# Reshaping a nanobody against a bacterial cytoskeletal protein

The target was a polymer-forming cytoskeletal protein from bacteria.

Target sequence: MAGRSNRGPSEGYRNMSTATTIIEGMVMEGKLDAGEAPVLIAGHFTGELNAVEVILDPTGVFNGQINARRVELSGNFNGKLITEELTVGSTAVIDGDLKSNALVIELGAEVSGTIGRKS

Starting nanobody, numbered sequentially: QVQLVESGGGVVQPGRSLRLSCAASGFSNEYDVMGWYRQAPGKQRELVASIFGLNGRTNYADSVKGRFTISRDNSKNTMYLQMNSLKPEDTAVYYCAKQTFVSGKSKLYWGQGTQVTVSS

Modelled complex:
Amino acid sequence: MAGRSNRGPSEGYRNMSTATTIIEGMVMEGKLDAGEAPVLIAGHFTGELNAVEVILDPTGVFNGQINARRVELSGNFNGKLITEELTVGSTAVIDGDLKSNALVIELGAEVSGTIGRKS
Amino acid sequence: QVQLVESGGGVVQPGRSLRLSCAASGFSNEYDVMGWYRQAPGKQRELVASIFGLNGRTNYADSVKGRFTISRDNSKNTMYLQMNSLKPEDTAVYYCAKQTFVSGKSKLYWGQGTQVTVSS
Repeated sequence: MAGRSNRGPSEGYRNMSTATTIIEGMVMEGKLDAGEAPVLIAGHFTGELNAVEVILDPTGVFNGQINARRVELSGNFNGKLITEELTVGSTAVIDGDLKSNALVIELGAEVSGTIGRKS
Repeated sequence: QVQLVESGGGVVQPGRSLRLSCAASGFSNEYDVMGWYRQAPGKQRELVASIFGLNGRTNYADSVKGRFTISRDNSKNTMYLQMNSLKPEDTAVYYCAKQTFVSGKSKLYWGQGTQVTVSS
């Protein structure tokens, strides 16, 4: 299922040897409480994800809810997101509600729904 | 409705500088992102630099880091691209772009483009 972590081409792929990774082609459903481990999603995840750091790769598809401290979205996200720091990359396609205290949206990102602060 | 007017393009020798300006008007909000794209002959349009909202956080393509500086004057609603140490490979049409959120959707607006030619 998950192999050894790989060094990715981007700065978002930190400590990949200790990360929880959902590789391209993998499909998961349910609730994941990742603790302190970063979560990298290049495959499909449907459900609830709680973590410190979540990276949705350009190939990744997420449906459901993310609660994290840091989130980087570069793939397809549908649902609700609550975080402290959010970066929406230029390849992201997002439909849903984004709540974050710090936010960067790169040019080219496709976003539908709502954007607001975490209160 | 967003309108973008570019200026400052031209023909310069390698190693010289140019400053591009983009005056923006129309709808605006705190999540707006402005930036510069360029398209060289025979190539796809690529992002050069961007500046987010009113806080001024910036991003740059690797090919221009350390040479180009994006900035914004909020009082004039104008964005600038300072292009130093210009190289022939910087030759392109430069487009001002603005991304804003309208009725729950992001939308990207484009200027007409301004030619920058760097030739020896």

All structures and binding effects here were computed, and would take experiments to confirm.

## CDR3 and the target's backbone

The first candidate combined Val33Lys, Phe101Leu and Ser106Thr in the nanobody. Val33 had touched target Ile105 and Leu107, Phe101 had rested on target Ile105, Val111 and Ile115, and Ser106 had hydrogen-bonded to the target backbone at Ala109 and Val111. Predicted binding was far weaker than for the parent, meaning the best design so far. No reliable pose emerged, and no single replacement could be blamed.

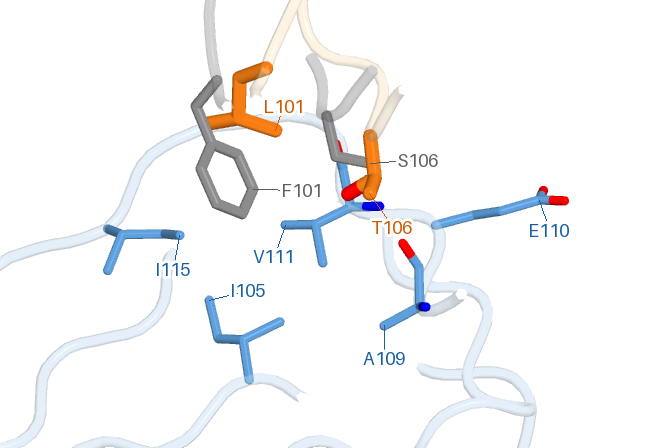
Phe101Leu and Ser106Thr are overlaid on the parent's pose near target Ile105, Val111 and Ile115, with old side chains gray, new ones orange and target residues blue. Only one of the repeated predictions is pictured each time, with dashes for its possible hydrogen bonds; the text follows the consensus of the predictions, so the two can differ.

Next came Met34Tyr, Gln99Leu and Leu108Ala. Gln99 had lain against target Leu107 and hydrogen-bonded to the backbone of target Glu106 and Gly108, while the other two only grazed that leucine. By the model, this candidate was far less likely to bind. Leucine's side chain cannot form hydrogen bonds, which may have contributed.

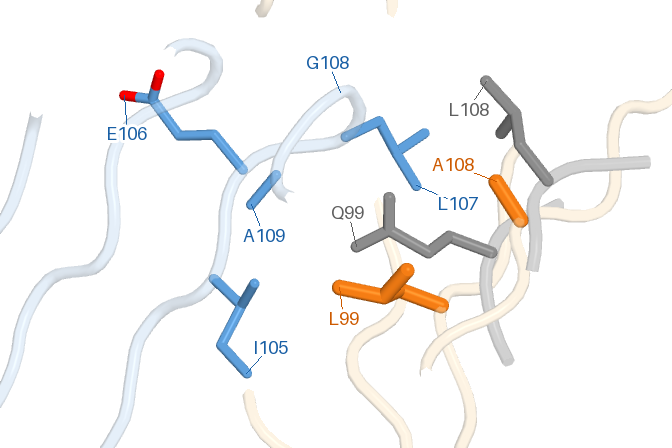
Gln99Leu and Leu108Ala appear beside target Glu106, Leu107 and Gly108.

Ser106Asp alone changed the serine bonded to target Ala109 and Val111. Predicted binding was much weaker, with no dependable pose. A negative charge probably sat poorly beside backbone carbonyl oxygens.

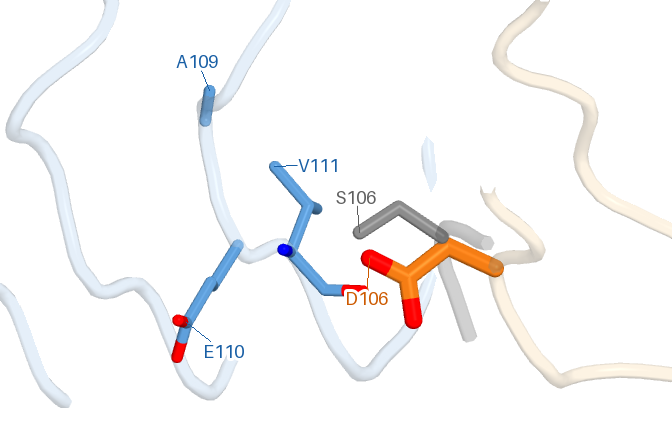
Ser106Asp is overlaid on the parent's pose by target Ala109, Glu110 and Val111.

Met34Arg, Asn59Lys and Phe101Ile altered two residues that brushed target Leu107 and Glu106, respectively, and the ring lying on target Ile105, Val111 and Ile115. The model made binding far less likely. Either the added charges or the lost ring could have mattered.

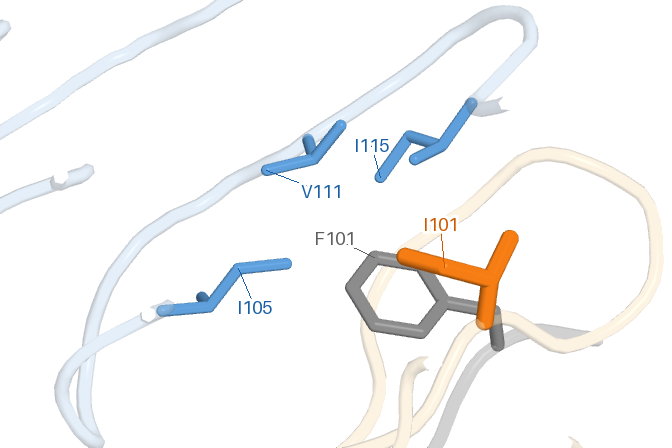
Phe101Ile is shown with target Ile105, Val111 and Ile115.

Another candidate carried Tyr31Val, Phe101Met and Gly104Gln. Tyr31 had touched target Leu103 and, like Phe101, target Ile115; Gly104 had paired its backbone with target Gly113. Predicted binding became far weaker. Losing two rings and a flexible glycine together left the cause unresolved.

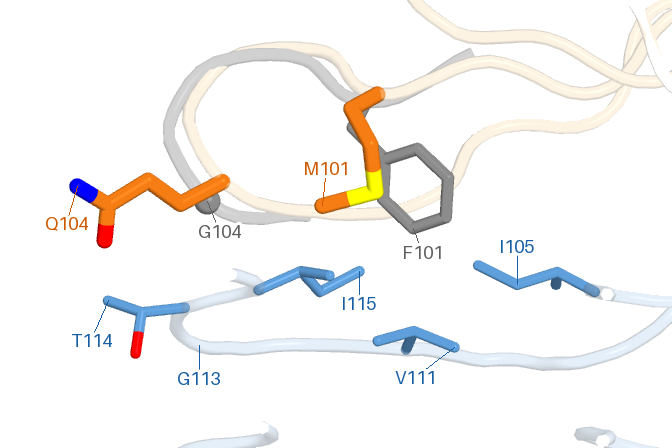
Phe101Met and Gly104Gln appear near target Val111, Gly113 and Ile115.

Ser106Arg returned to the serine facing target Ala109 and Val111. This candidate was much less likely to bind, by the model. Its contacts were uncertain, but arginine was plausibly too long for a site so close to the target's backbone.

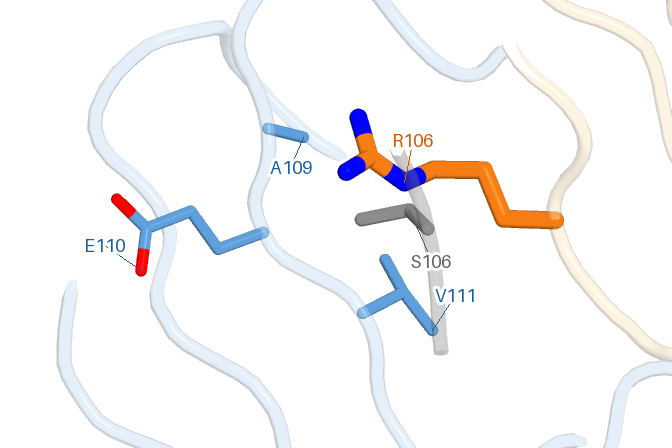
Ser106Arg is drawn beside target Ala109, Glu110 and Val111.

Gln99Ala, Lys105Arg and Ser106Thr changed both side chains that bonded to the target's backbone, plus the lysine resting on target Ser112. The result was far weaker predicted binding. Alanine cannot supply glutamine's hydrogen bonds, a possible cause that this combination did not isolate.

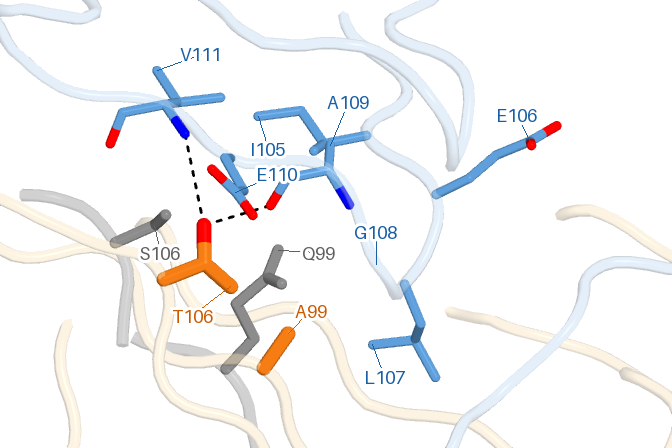
Ser106Thr and Gln99Ala appear along target Ile105 through Val111.

Lys105Gly removed the side chain lying against target Ser112. Binding became far less likely, by the model, and no trustworthy pose remained. Glycine may have both sacrificed that contact and loosened CDR3.

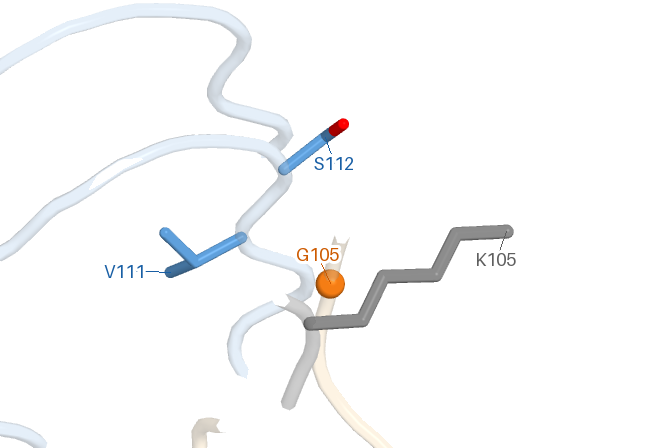
Lys105Gly is shown with target Val111 and Ser112.

Gln99His, Phe101Tyr and Gly104Lys came together. The glutamine had bonded to target Glu106 and Gly108 and the glycine to target Gly113, while the phenylalanine covered target Ile105, Val111 and Ile115. Predicted binding was much weaker. Added bulk might have crowded CDR3, though there was no firm pose to check.

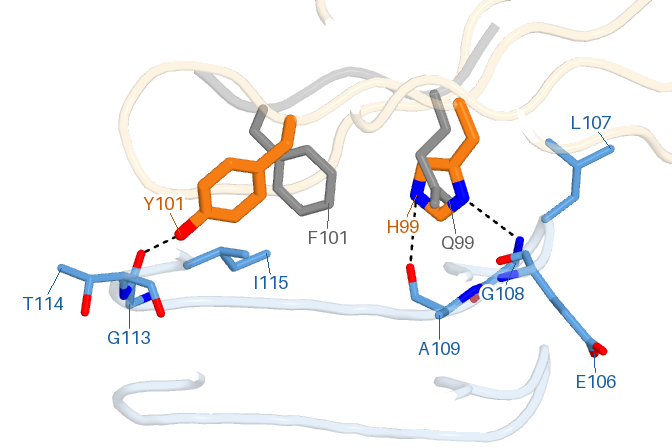
Gln99His and Phe101Tyr appear near target Glu106, Gly108 and Ile115.

Gln99Arg changed only the glutamine bonded to the target backbone on either side of Leu107. The model rated it far less likely to bind. Arginine can donate hydrogen bonds, but its length and charge presumably suited this loop less than a neutral amide did. The starting design remained the parent.

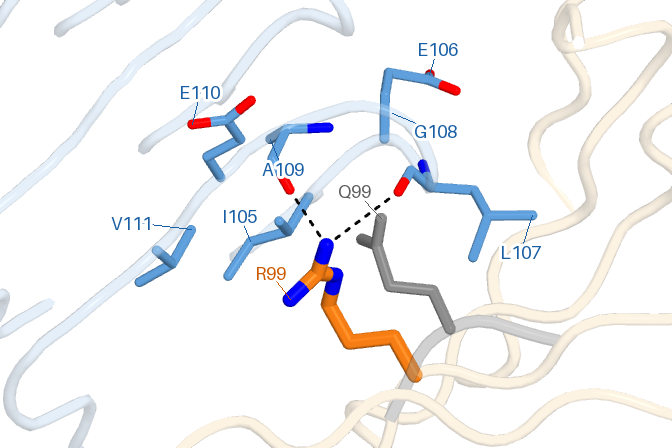
Gln99Arg is drawn with target Glu106, Leu107 and Gly108.

## CDR1, CDR2 and the faces of the target's strands

Tyr31Trp enlarged the CDR1 ring that touched target Leu103 and Ile115. Predicted binding was weaker, a smaller setback than the earlier ones, and the replacement was dropped. The pose was uncertain; perhaps the larger ring fitted less neatly against those hydrophobic side chains.

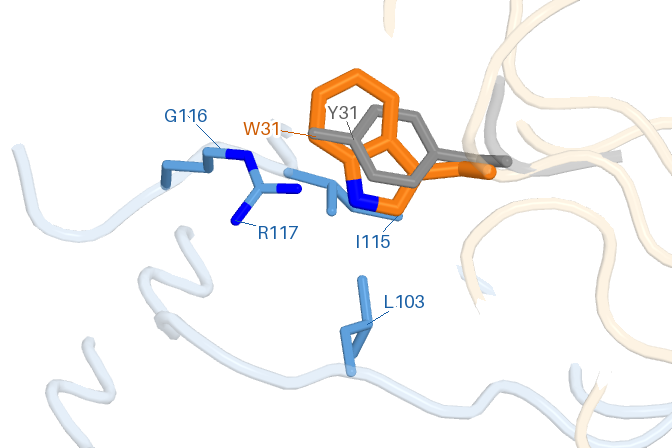
Tyr31Trp appears beside target Leu103 and Ile115.

In CDR2, Arg57Tyr replaced an arginine lying against target Val104. Predicted binding was stronger, and this candidate became the parent. Tyr57 touched the same valine, and its flat, uncharged ring probably made a better partner for that small hydrophobic side chain.

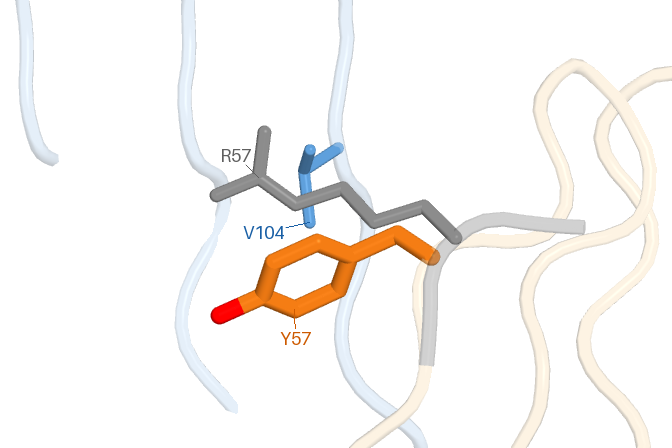
Arg57Tyr is shown with target Val104.

On this parent, Lys105Arg exchanged a CDR3 lysine that now only skimmed target Val111 and Ser112. Predicted binding was essentially unchanged, so lysine stayed. Arginine made the same glancing contacts, suggesting that either long, positive side chain could serve where glycine had not.

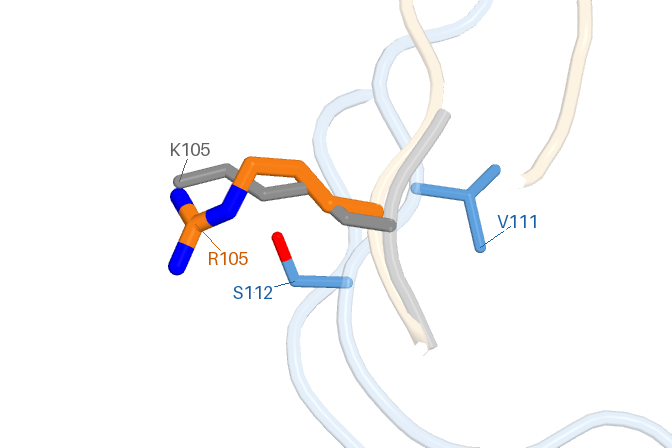
Lys105Arg appears beside target Val111 and Ser112.

Tyr57Trp enlarged the new ring on target Val104. By the model, this candidate was less likely to bind, and tyrosine was retained. Tryptophan still touched the valine, so the contacts did not explain the loss.

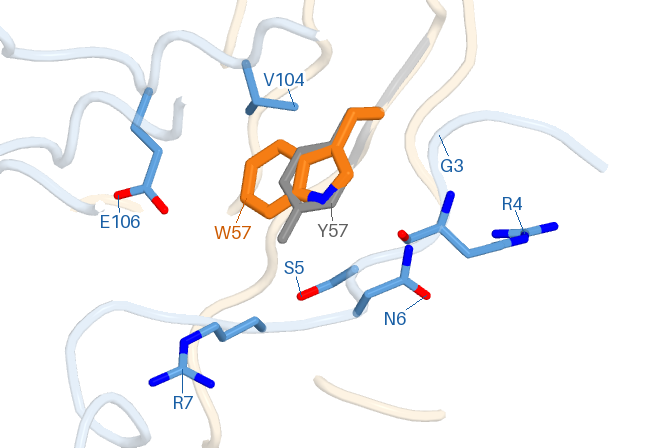
Tyr57Trp is shown with the parent overlaid on the new pose, near target Val104, Glu106 and Gly3 through Arg7.

## The hydrophobic patch and its borders

Tyr31His, Ser50Phe and Leu54Arg followed. Tyr31 had met target Leu103 and Ile115, Ser50 had sat against target Leu107, and Leu54 had just reached target Leu103. Predicted binding was far weaker, and none was kept. Without a reliable pose, crowding at binder position 50 was one possibility and a less hydrophobic ring at 31 another.

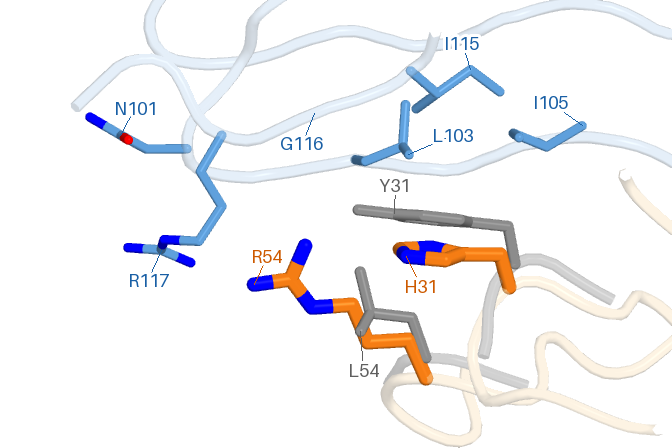
Tyr31His and Leu54Arg are overlaid on the parent's pose near target Leu103, Ile105 and Ile115.

The next candidate combined Ser28Thr, Ser106Thr and Lys107Arg. Of the old residues, only Ser106 had a steady contact, touching target Val111 and bonding to its backbone. The model found this candidate more likely to bind, and it became the parent. Thr106 preserved those interactions, Thr28 and Arg107 made no lasting contact, and binder Phe101 gained a contact with target Thr114.

No one replacement could claim the gain. Still, threonine keeps a small, neutral, hydroxyl-bearing side chain, unlike aspartate or arginine. Its acceptance here suggested that the earlier candidates containing Ser106Thr had suffered from their other replacements, although their parent was different.

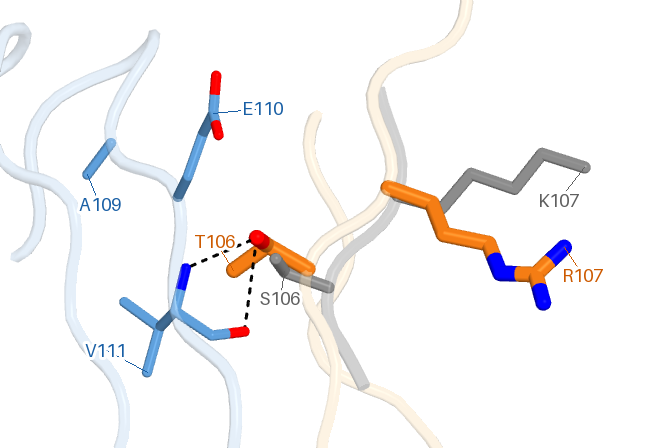
Ser106Thr and Lys107Arg are shown with the previous parent overlaid on the new pose, along with target Ala109, Glu110 and Val111.

Tyr31Thr, Ser50Val and Asn59Lys were then made together. Tyr31 now lay against target Leu103, Ile105 and Ile115, Ser50 touched target Leu107, and Asn59 grazed target Glu106. Predicted binding was much weaker, and the parent stood. No dependable pose emerged; the lost ring was a plausible cause, inseparable from the other replacements.

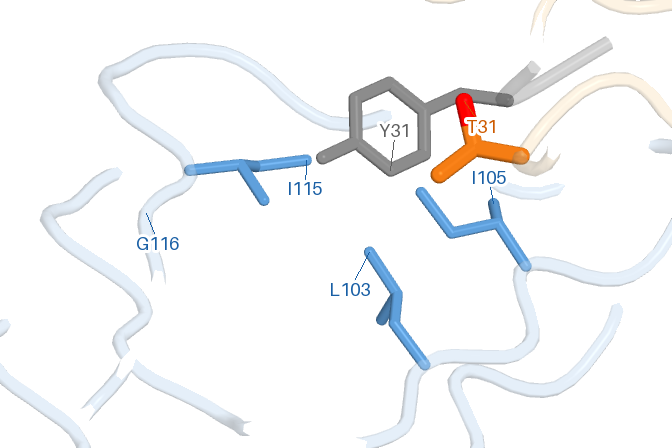
Tyr31Thr appears with target Leu103, Ile105 and Ile115.

## The whole interface

The best design carried Ser28Thr, Arg57Tyr, Ser106Thr and Lys107Arg. Its predicted binding was far stronger than the starting nanobody's, with moderate confidence in the modelled interface.

Final sequence: QVQLVESGGGVVQPGRSLRLSCAASGFTNEYDVMGWYRQAPGKQRELVASIFGLNGYTNYADSVKGRFTISRDNSKNTMYLQMNSLKPEDTAVYYCAKQTFVSGKTRLYWGQGTQVTVSS

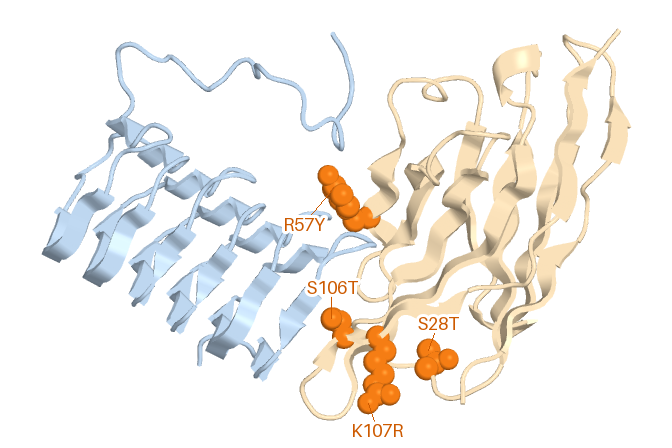
The whole final complex is shown with the target pale blue, the binder pale orange and side chains that differ from the start as orange spheres.

So what did this target want from a binder? The predictions favored aromatic rings over its hydrophobic strands: binder Tyr31 on target Leu103, Ile105 and Ile115, Phe52 on target Leu103 through Ile105, and Phe101 on target Val111, Thr114 and Ile115. Against target Val104, they preferred tyrosine at binder position 57 to arginine or tryptophan. Target Leu107 was surrounded by binder Val33, Tyr37, Leu47, Ser50, Gln99 and Leu108, though most of these were never varied alone.

They also favored neutral partners for the target's backbone: binder Gln99 for target Glu106 and Gly108, Gly104 for target Gly113, and serine or threonine at binder position 106 for target Val111. Binder Asn55, never varied, bonded to the backbone of target Leu103.

On the binder, the predictions argued against charge at 106, arginine at 99, glycine in place of lysine or arginine at 105, and tryptophan at 31 or 57. Every candidate that replaced Phe101 or enlarged Ser50 or Gly104 also had far weaker predicted binding, but those warnings came only from combinations.